Side-chain swaps in a minibinder against an actinomycete enzyme

The target is a catechol 2,3-dioxygenase-like lactoylglutathione lyase family enzyme from Actinomycetes.

Target sequence: MKLMFLYQPVTDLEATVAFYRDELGLDESWREGKTTAAFRLPGTEIELMLDTPPDDGPEWRAGGFFAVDSVEAFVAEHPNITWVGEIIDVPGGKSATFQDPAGNTVHLMDQSAPEPTD

Starting binder sequence: MVRIYKLGDDYIVANSKGEYYQIDDIKLALEARRNGDISVLKKEKEPSRFYKLILIAFVHQWIKEQ

In silico complex, binder last:
Amino acid sequence: MKLMFLYQPVTDLEATVAFYRDELGLDESWREGKTTAAFRLPGTEIELMLDTPPDDGPEWRAGGFFAVDSVEAFVAEHPNITWVGEIIDVPGGKSATFQDPAGNTVHLMDQSAPEPTD
Amino acid sequence: MVRIYKLGDDYIVANSKGEYYQIDDIKLALEARRNGDISVLKKEKEPSRFYKLILIAFVHQWIKEQ
């Protein structure tokens, strides 16, 4: 498992951006529309992504997104852990979410759908 | 300059400027990549916002690697 980014759902994006920028002194990396902003984290290339979840999407809770070779294989190898929802399609691959024994959320992603070639 | 991400039965076609479109026609996606120009794909289909987060993360990582 390789950490790709940290996900935090927010309800007021601009208030939360102001917190990380002004109170914590972090540098904003990028934005997407009015719904998403990312912050650089000193000492790592991993970014913190703040997102206003869509009404019609999965209810992703805060947690890391970790890359694995195959989400489907990982799910098949761990049938006895607490899976939240089903495996879903995401750009370039699959995603799945589980909870550790303490109830913390862990998100998985892969790139099992390789880029098409001619 | 152009990458293609499979999304279920569709494809996401993105450039290094952070523009992207969702289409269901692989031949158009491959042509856009070959030409380095996704402008002809404009208004095919907006990706569901629900899937955008992972795509945005990949595009921004790609921009940083340039």

All structures and binding effects described here are predicted by computation, and none has been measured in a laboratory.

1. The binder takes two swaps in its third helix, I to Y at position 56 and F to L at position 58. In prediction, this variant looks like a better binder than the starting design. I56 rests against target W30 and E32, whereas Y56 lies against W30, E47 and M49 and hydrogen-bonds to S29 and E47. L58 touches target M109 and Q111, as F58 does. The new hydrogen bonds may help, although neither swap is tested alone. Both carry forward in the current lead.

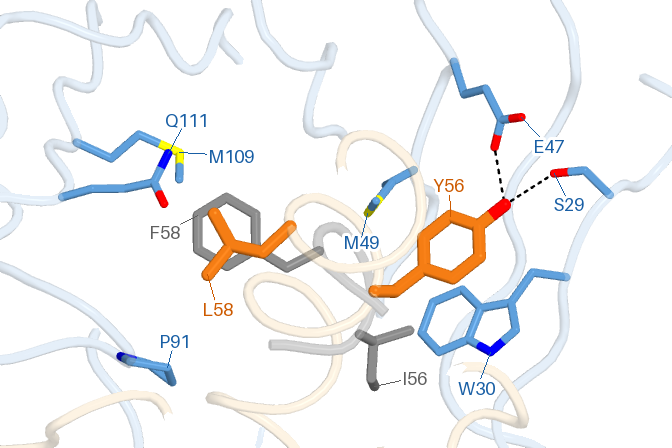
I to Y at position 56 and F to L at position 58, with old side chains gray, new ones orange, and target residues including S29, W30, E47 and M109 blue. Dashes in these pictures mark polar contacts in a single prediction; the text goes by what most predictions agree on, which may be fewer bonds.

2. This step swaps I to V at position 4 and L to G at position 58. Per the model, binding moves downward relative to the current lead. In the first strand, V4 keeps target P116 but loses a backbone hydrogen bond to E115. G58 has no side chain to reach target M109 and Q111, and glycine may also destabilize the helix.

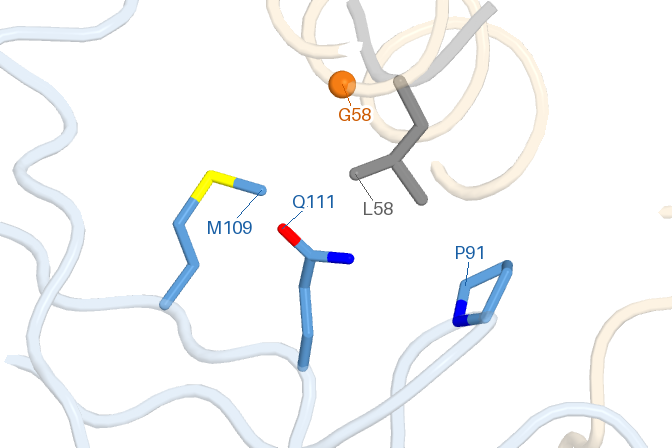
L to G at position 58, with target P91, M109 and Q111.

3. The swaps are L to M at position 55 and Y to F at position 56. Taken as a pair, they are predicted to disfavor binding. M55 meets target P91 just as leucine does. F56, lacking the hydroxyl, gives up the hydrogen bonds to target S29 and E47 and settles against W30 and E32, which is the more visible change.

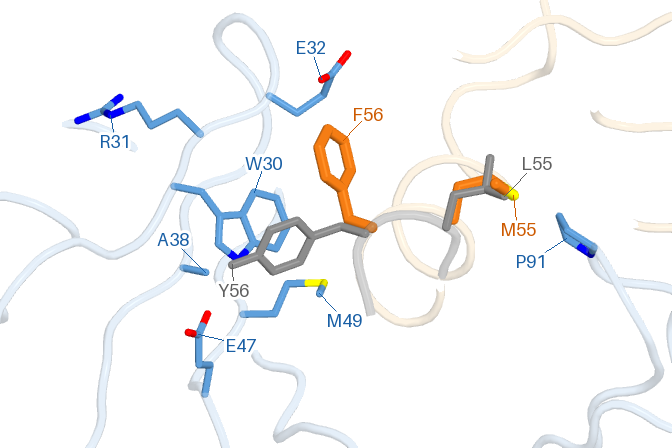
L to M at position 55 and Y to F at position 56, near target W30, E32, E47 and P91.

4. Here L to Y at position 55 accompanies Y to F at position 56. With these swaps, the binder is predicted to hold the target less tightly. The larger Y55 finds no partner beyond target P91, and F56 again lacks both hydrogen bonds. Two setbacks sharing F56 suggest that the hydroxyl is useful in this lead, though position 55 could contribute to each.

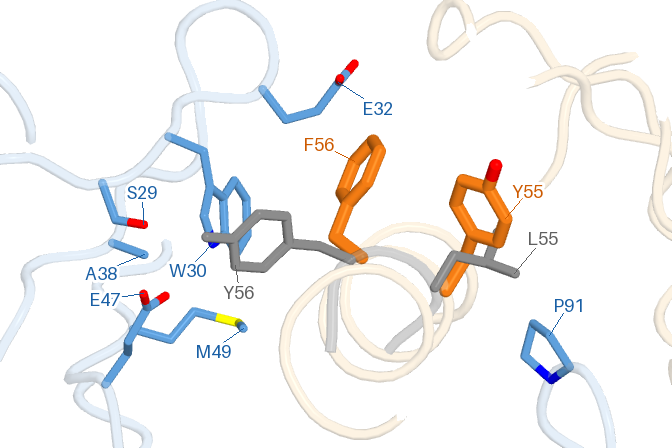
L to Y at position 55 and Y to F at position 56, near target S29, W30, E47 and P91.

5. The first strand receives R to Y at position 3 and K to H at position 6. Engineered into the current lead, the pair greatly loosens predicted binding. R3 forms a salt bridge with target E115, while the uncharged Y3 finds no lasting partner. H6 retains lysine's backbone hydrogen bond to target G92 and its contact with A113, and adds P116. The missing charge may matter, as may binder L58 slipping away from target M109.

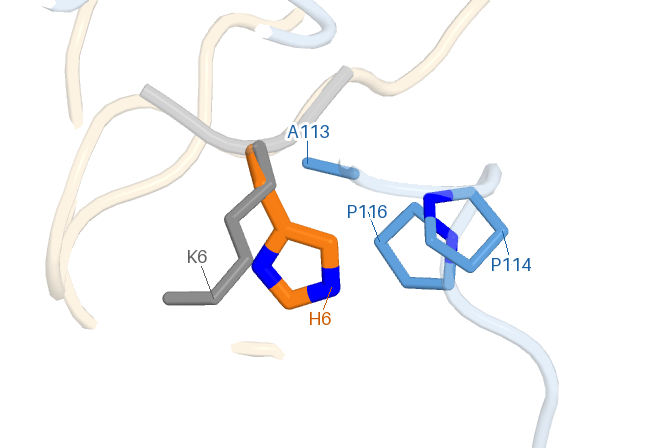
K to H at position 6, with target A113, P114 and P116.

6. The swaps are R to P at position 33 and Y to V at position 56. The modelled variant looks like a far worse binder than the current lead. From the first helix, R33 forms salt bridges with target E115 and D118 and hydrogen-bonds to the backbone of P116. Proline keeps none of these links and may distort the helix. V56 reaches only target W30 and E32, so polar contacts disappear at two sites.

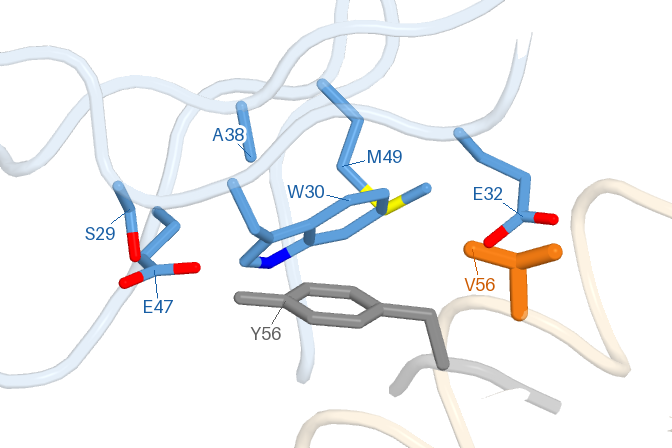
Y to V at position 56, with target S29, W30, E32 and E47.

7. This step combines R to K at position 3 with Y to I at position 56. Computed binding falls relative to the current lead. K3 only grazes target E115, where arginine makes a salt bridge. I56 restores the starting contacts with target W30 and E32 at the expense of tyrosine's hydrogen bonds. Either loss could account for the decline.

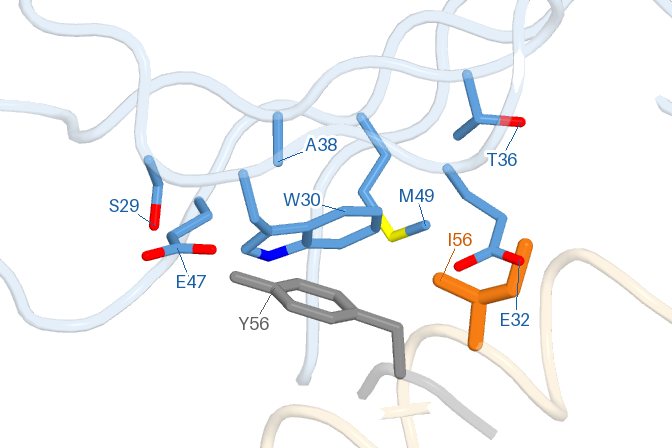
Y to I at position 56, with target S29, W30, E32 and E47.

8. The binder takes L to F at position 30 and Y to K at position 56. Together, the swaps appear roughly binding-neutral in the model, and neither is kept. In the first helix, F30 adds target T117 to leucine's contacts with P116 and D118. K56 lies along target W30 and E32 without tyrosine's hydrogen bonds. F30 may compensate, or lysine may suit this acidic neighborhood, but those bonds do not seem indispensable.

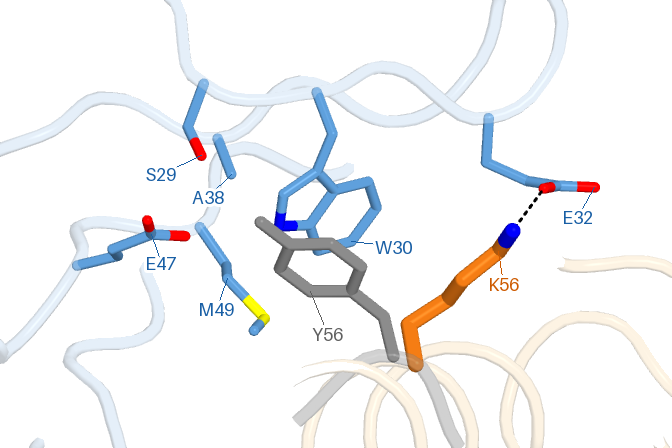
Y to K at position 56, with target W30, E32, E47 and M49.

9. The swaps are Y to S at position 5 and L to S at position 55. With both, the binder is expected to bind far less tightly. Y5 and L55 converge on target P91 from a strand and a helix. S5 still touches P91 but loses G92, and S55 makes no persistent contact. Small polar side chains probably cover the nonpolar proline ring poorly.

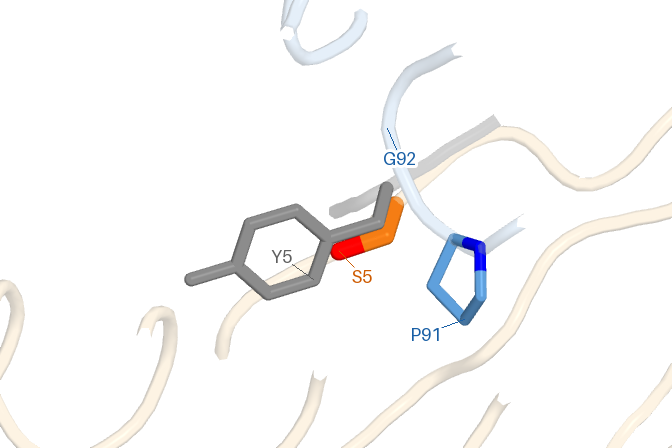
Y to S at position 5, with target P91 and G92.

10. This step swaps V to R at position 2 and G to N at position 8. Built into the current lead, they loosen modelled binding. Neither residue at position 2 engages the target steadily, while N8, in a loop, rests on target D89, which glycine only brushes. These local contacts do not explain the result, although binder R3 also loses its salt bridge to target E115.

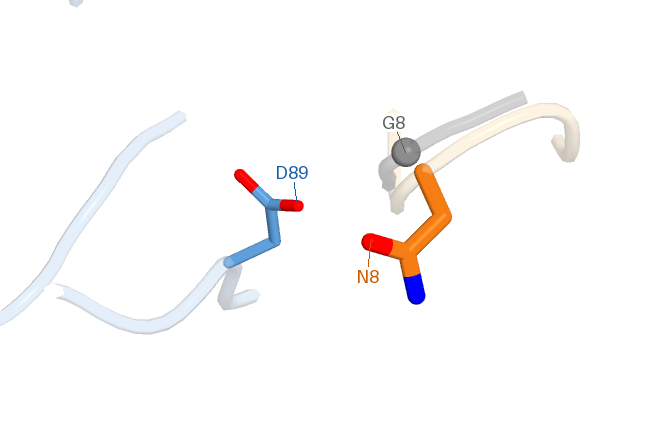
G to N at position 8, beside target D89.

11. The swaps are K to L at position 6 and L to P at position 53. In prediction, the variant looks like a better binder than the current lead. L6 preserves the contact with target A113 and the hydrogen bond to G92, which involves only backbone atoms. L53 touches target Y7, W30, M49 and D51, whereas P53 sits among F5, Y7, M49, W60 and F65. Its compact ring may suit this aromatic pocket, and proline is often tolerated near the start of a helix. Credit cannot be divided, and both swaps join the lead.

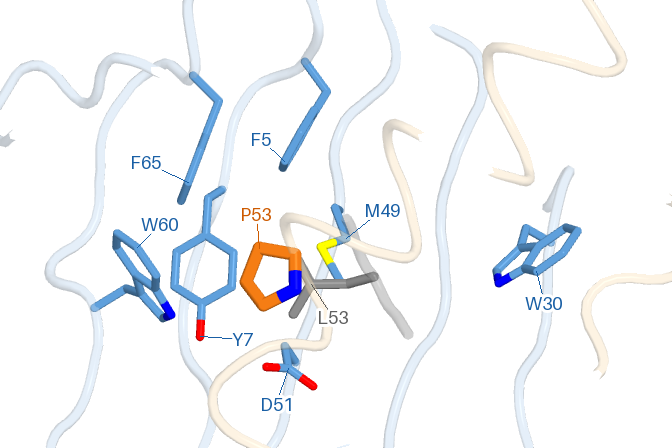
L to P at position 53, among target F5, Y7, M49, W60 and F65.

12. The third helix receives F to Y at position 50 and Q to K at position 61. Per the model, binding moves sharply downward from the current lead. F50 lies against target P58, E59, W60 and I88. Y50 shifts toward target P54, D56 and G57, hydrogen-bonding to D56 but no longer packing against W60 or I88. K61 keeps target M4 and gains a salt bridge to E47, while binder H60 and K64 lose their links to that glutamate. The new polar bonds seem a poor exchange.

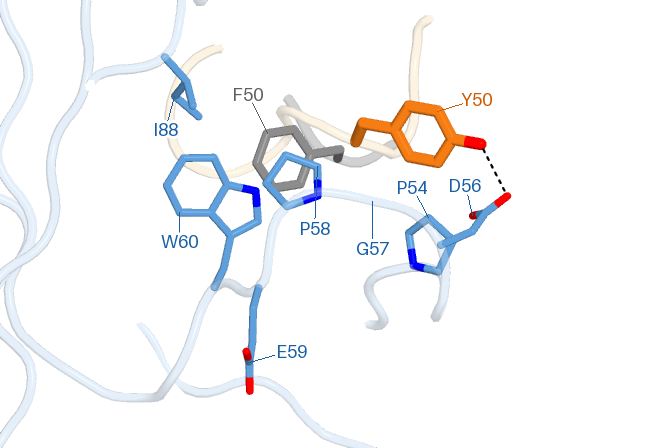
F to Y at position 50, with target D56, P58, W60 and I88.

13. This step pairs Y to H at position 5 with Y to V at position 11. Taken together, they are predicted to work against binding. H5 keeps target P91 but loses G92, and V11, in the second strand, falls short of target P116, which Y11 reaches. Both replacements are smaller, so reduced packing is a reasonable explanation.

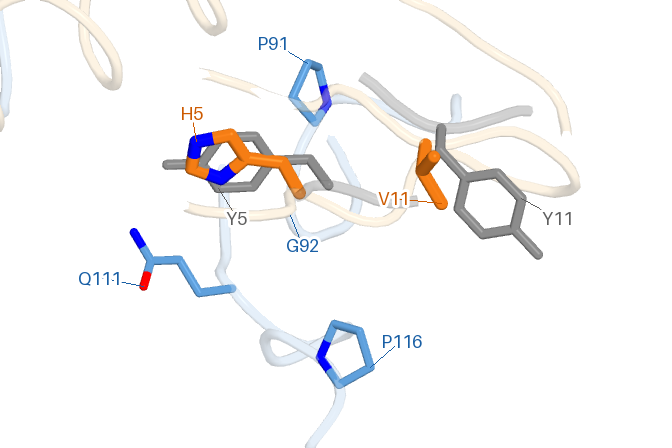
Y to H at position 5 and Y to V at position 11, with target P91, G92 and P116.

14. The swaps are P to I at position 53 and I to A at position 54. With them, the modelled binder holds the target much less tightly. I53 keeps most of proline's neighbors, trading target F65 for D51. I54 spans target W60, F65, V90, P91 and M109, of which A54 reaches only V90. An underfilled hydrophobic pocket is the likely cost, although the swaps are not separated.

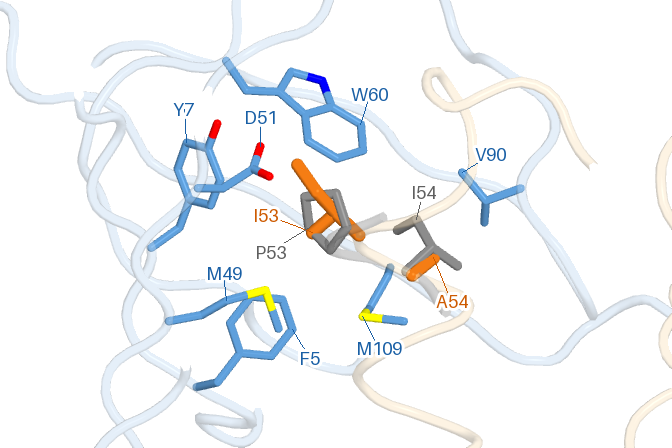
P to I at position 53 and I to A at position 54, with target Y7, W60, V90 and M109.

15. The binder takes R to K at position 3 and Y to F at position 5. Engineered into the current lead, the pair greatly tightens predicted binding, and both swaps carry forward. In the outgoing lead R3 has no stable partner, whereas K3 forms a salt bridge with target E115, and binder I4 regains its backbone hydrogen bond to that residue. Binder F5 only skims target P91 and G92, where tyrosine packs, so its contacts do not explain the gain. K3 makes no such bridge in step 7, which suggests that its effect depends on context.

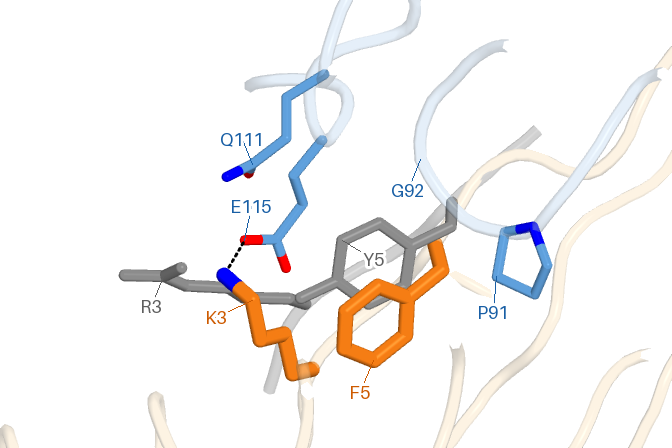
R to K at position 3 and Y to F at position 5, with target P91, G92 and E115.

16. The swaps are L to Y at position 7 and F to I at position 50. The computed variant looks like a far worse binder than the current lead. Binder Y7 adds target P91 to leucine's contacts with D89 and V90. I50 keeps target P58 and the backbone hydrogen bond to W60, but loses the packing against E59, W60 and I88. As in step 12, the decline accompanies withdrawal from this surface, suggesting that phenylalanine fits it particularly well.

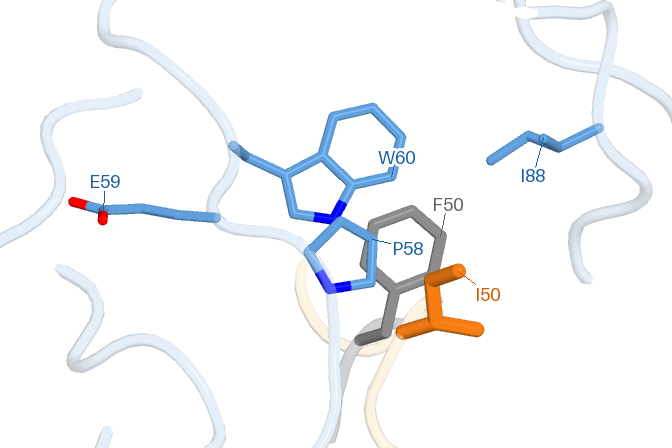
F to I at position 50, with target P58, E59, W60 and I88.

The best design in the series is the lead from step 15, which is predicted to bind far better than the start and has a confidently modelled interface. It differs from the starting binder in carrying K3, F5, L6, P53, Y56 and L58.

Final binder sequence: MVKIFLLGDDYIVANSKGEYYQIDDIKLALEARRNGDISVLKKEKEPSRFYKPILYALVHQWIKEQ

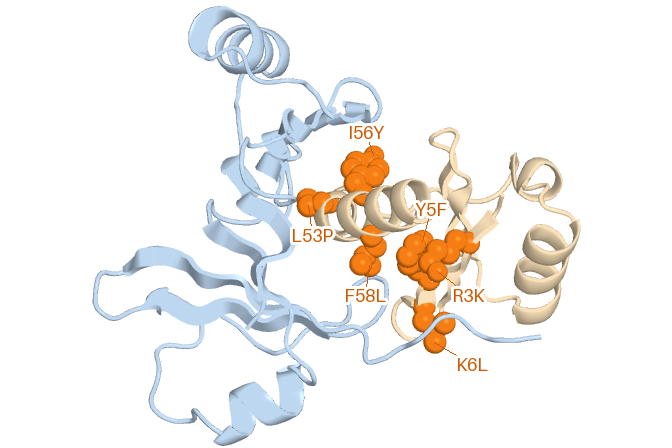
The whole final complex, with the target pale blue, the binder pale orange, and side chains that differ from the start as orange spheres.

The predictions favor a binder whose third helix fits closely against the target's hydrophobic surface, although paired swaps make each preference an inference. They favor phenylalanine at position 50 against target W60 and I88, proline at 53 against Y7 and W60, and isoleucine at 54 against W60, F65 and V90. Leucines at 55 and 58 cover target P91, with the latter also reaching M109. Tyrosine is favored at 56, beside target W30, though its early hydrogen bonds are absent from the final model and lysine is tolerated alongside binder F30.

The target's acidic tail calls for positive charge, supplied by binder K3 near E115 and binder R33 bridging E115 and D118. In the binder's first strand, I4 and L6 combine nonpolar contact with target P116 and backbone hydrogen bonds to E115 and G92, respectively, while position 5 fares best with a six-membered aromatic ring.

The predictions argue against shrinking binder positions 5, 54, 55 or 58 to very small residues, placing proline at 33, and gaining a polar contact at 50 at the expense of hydrophobic fit.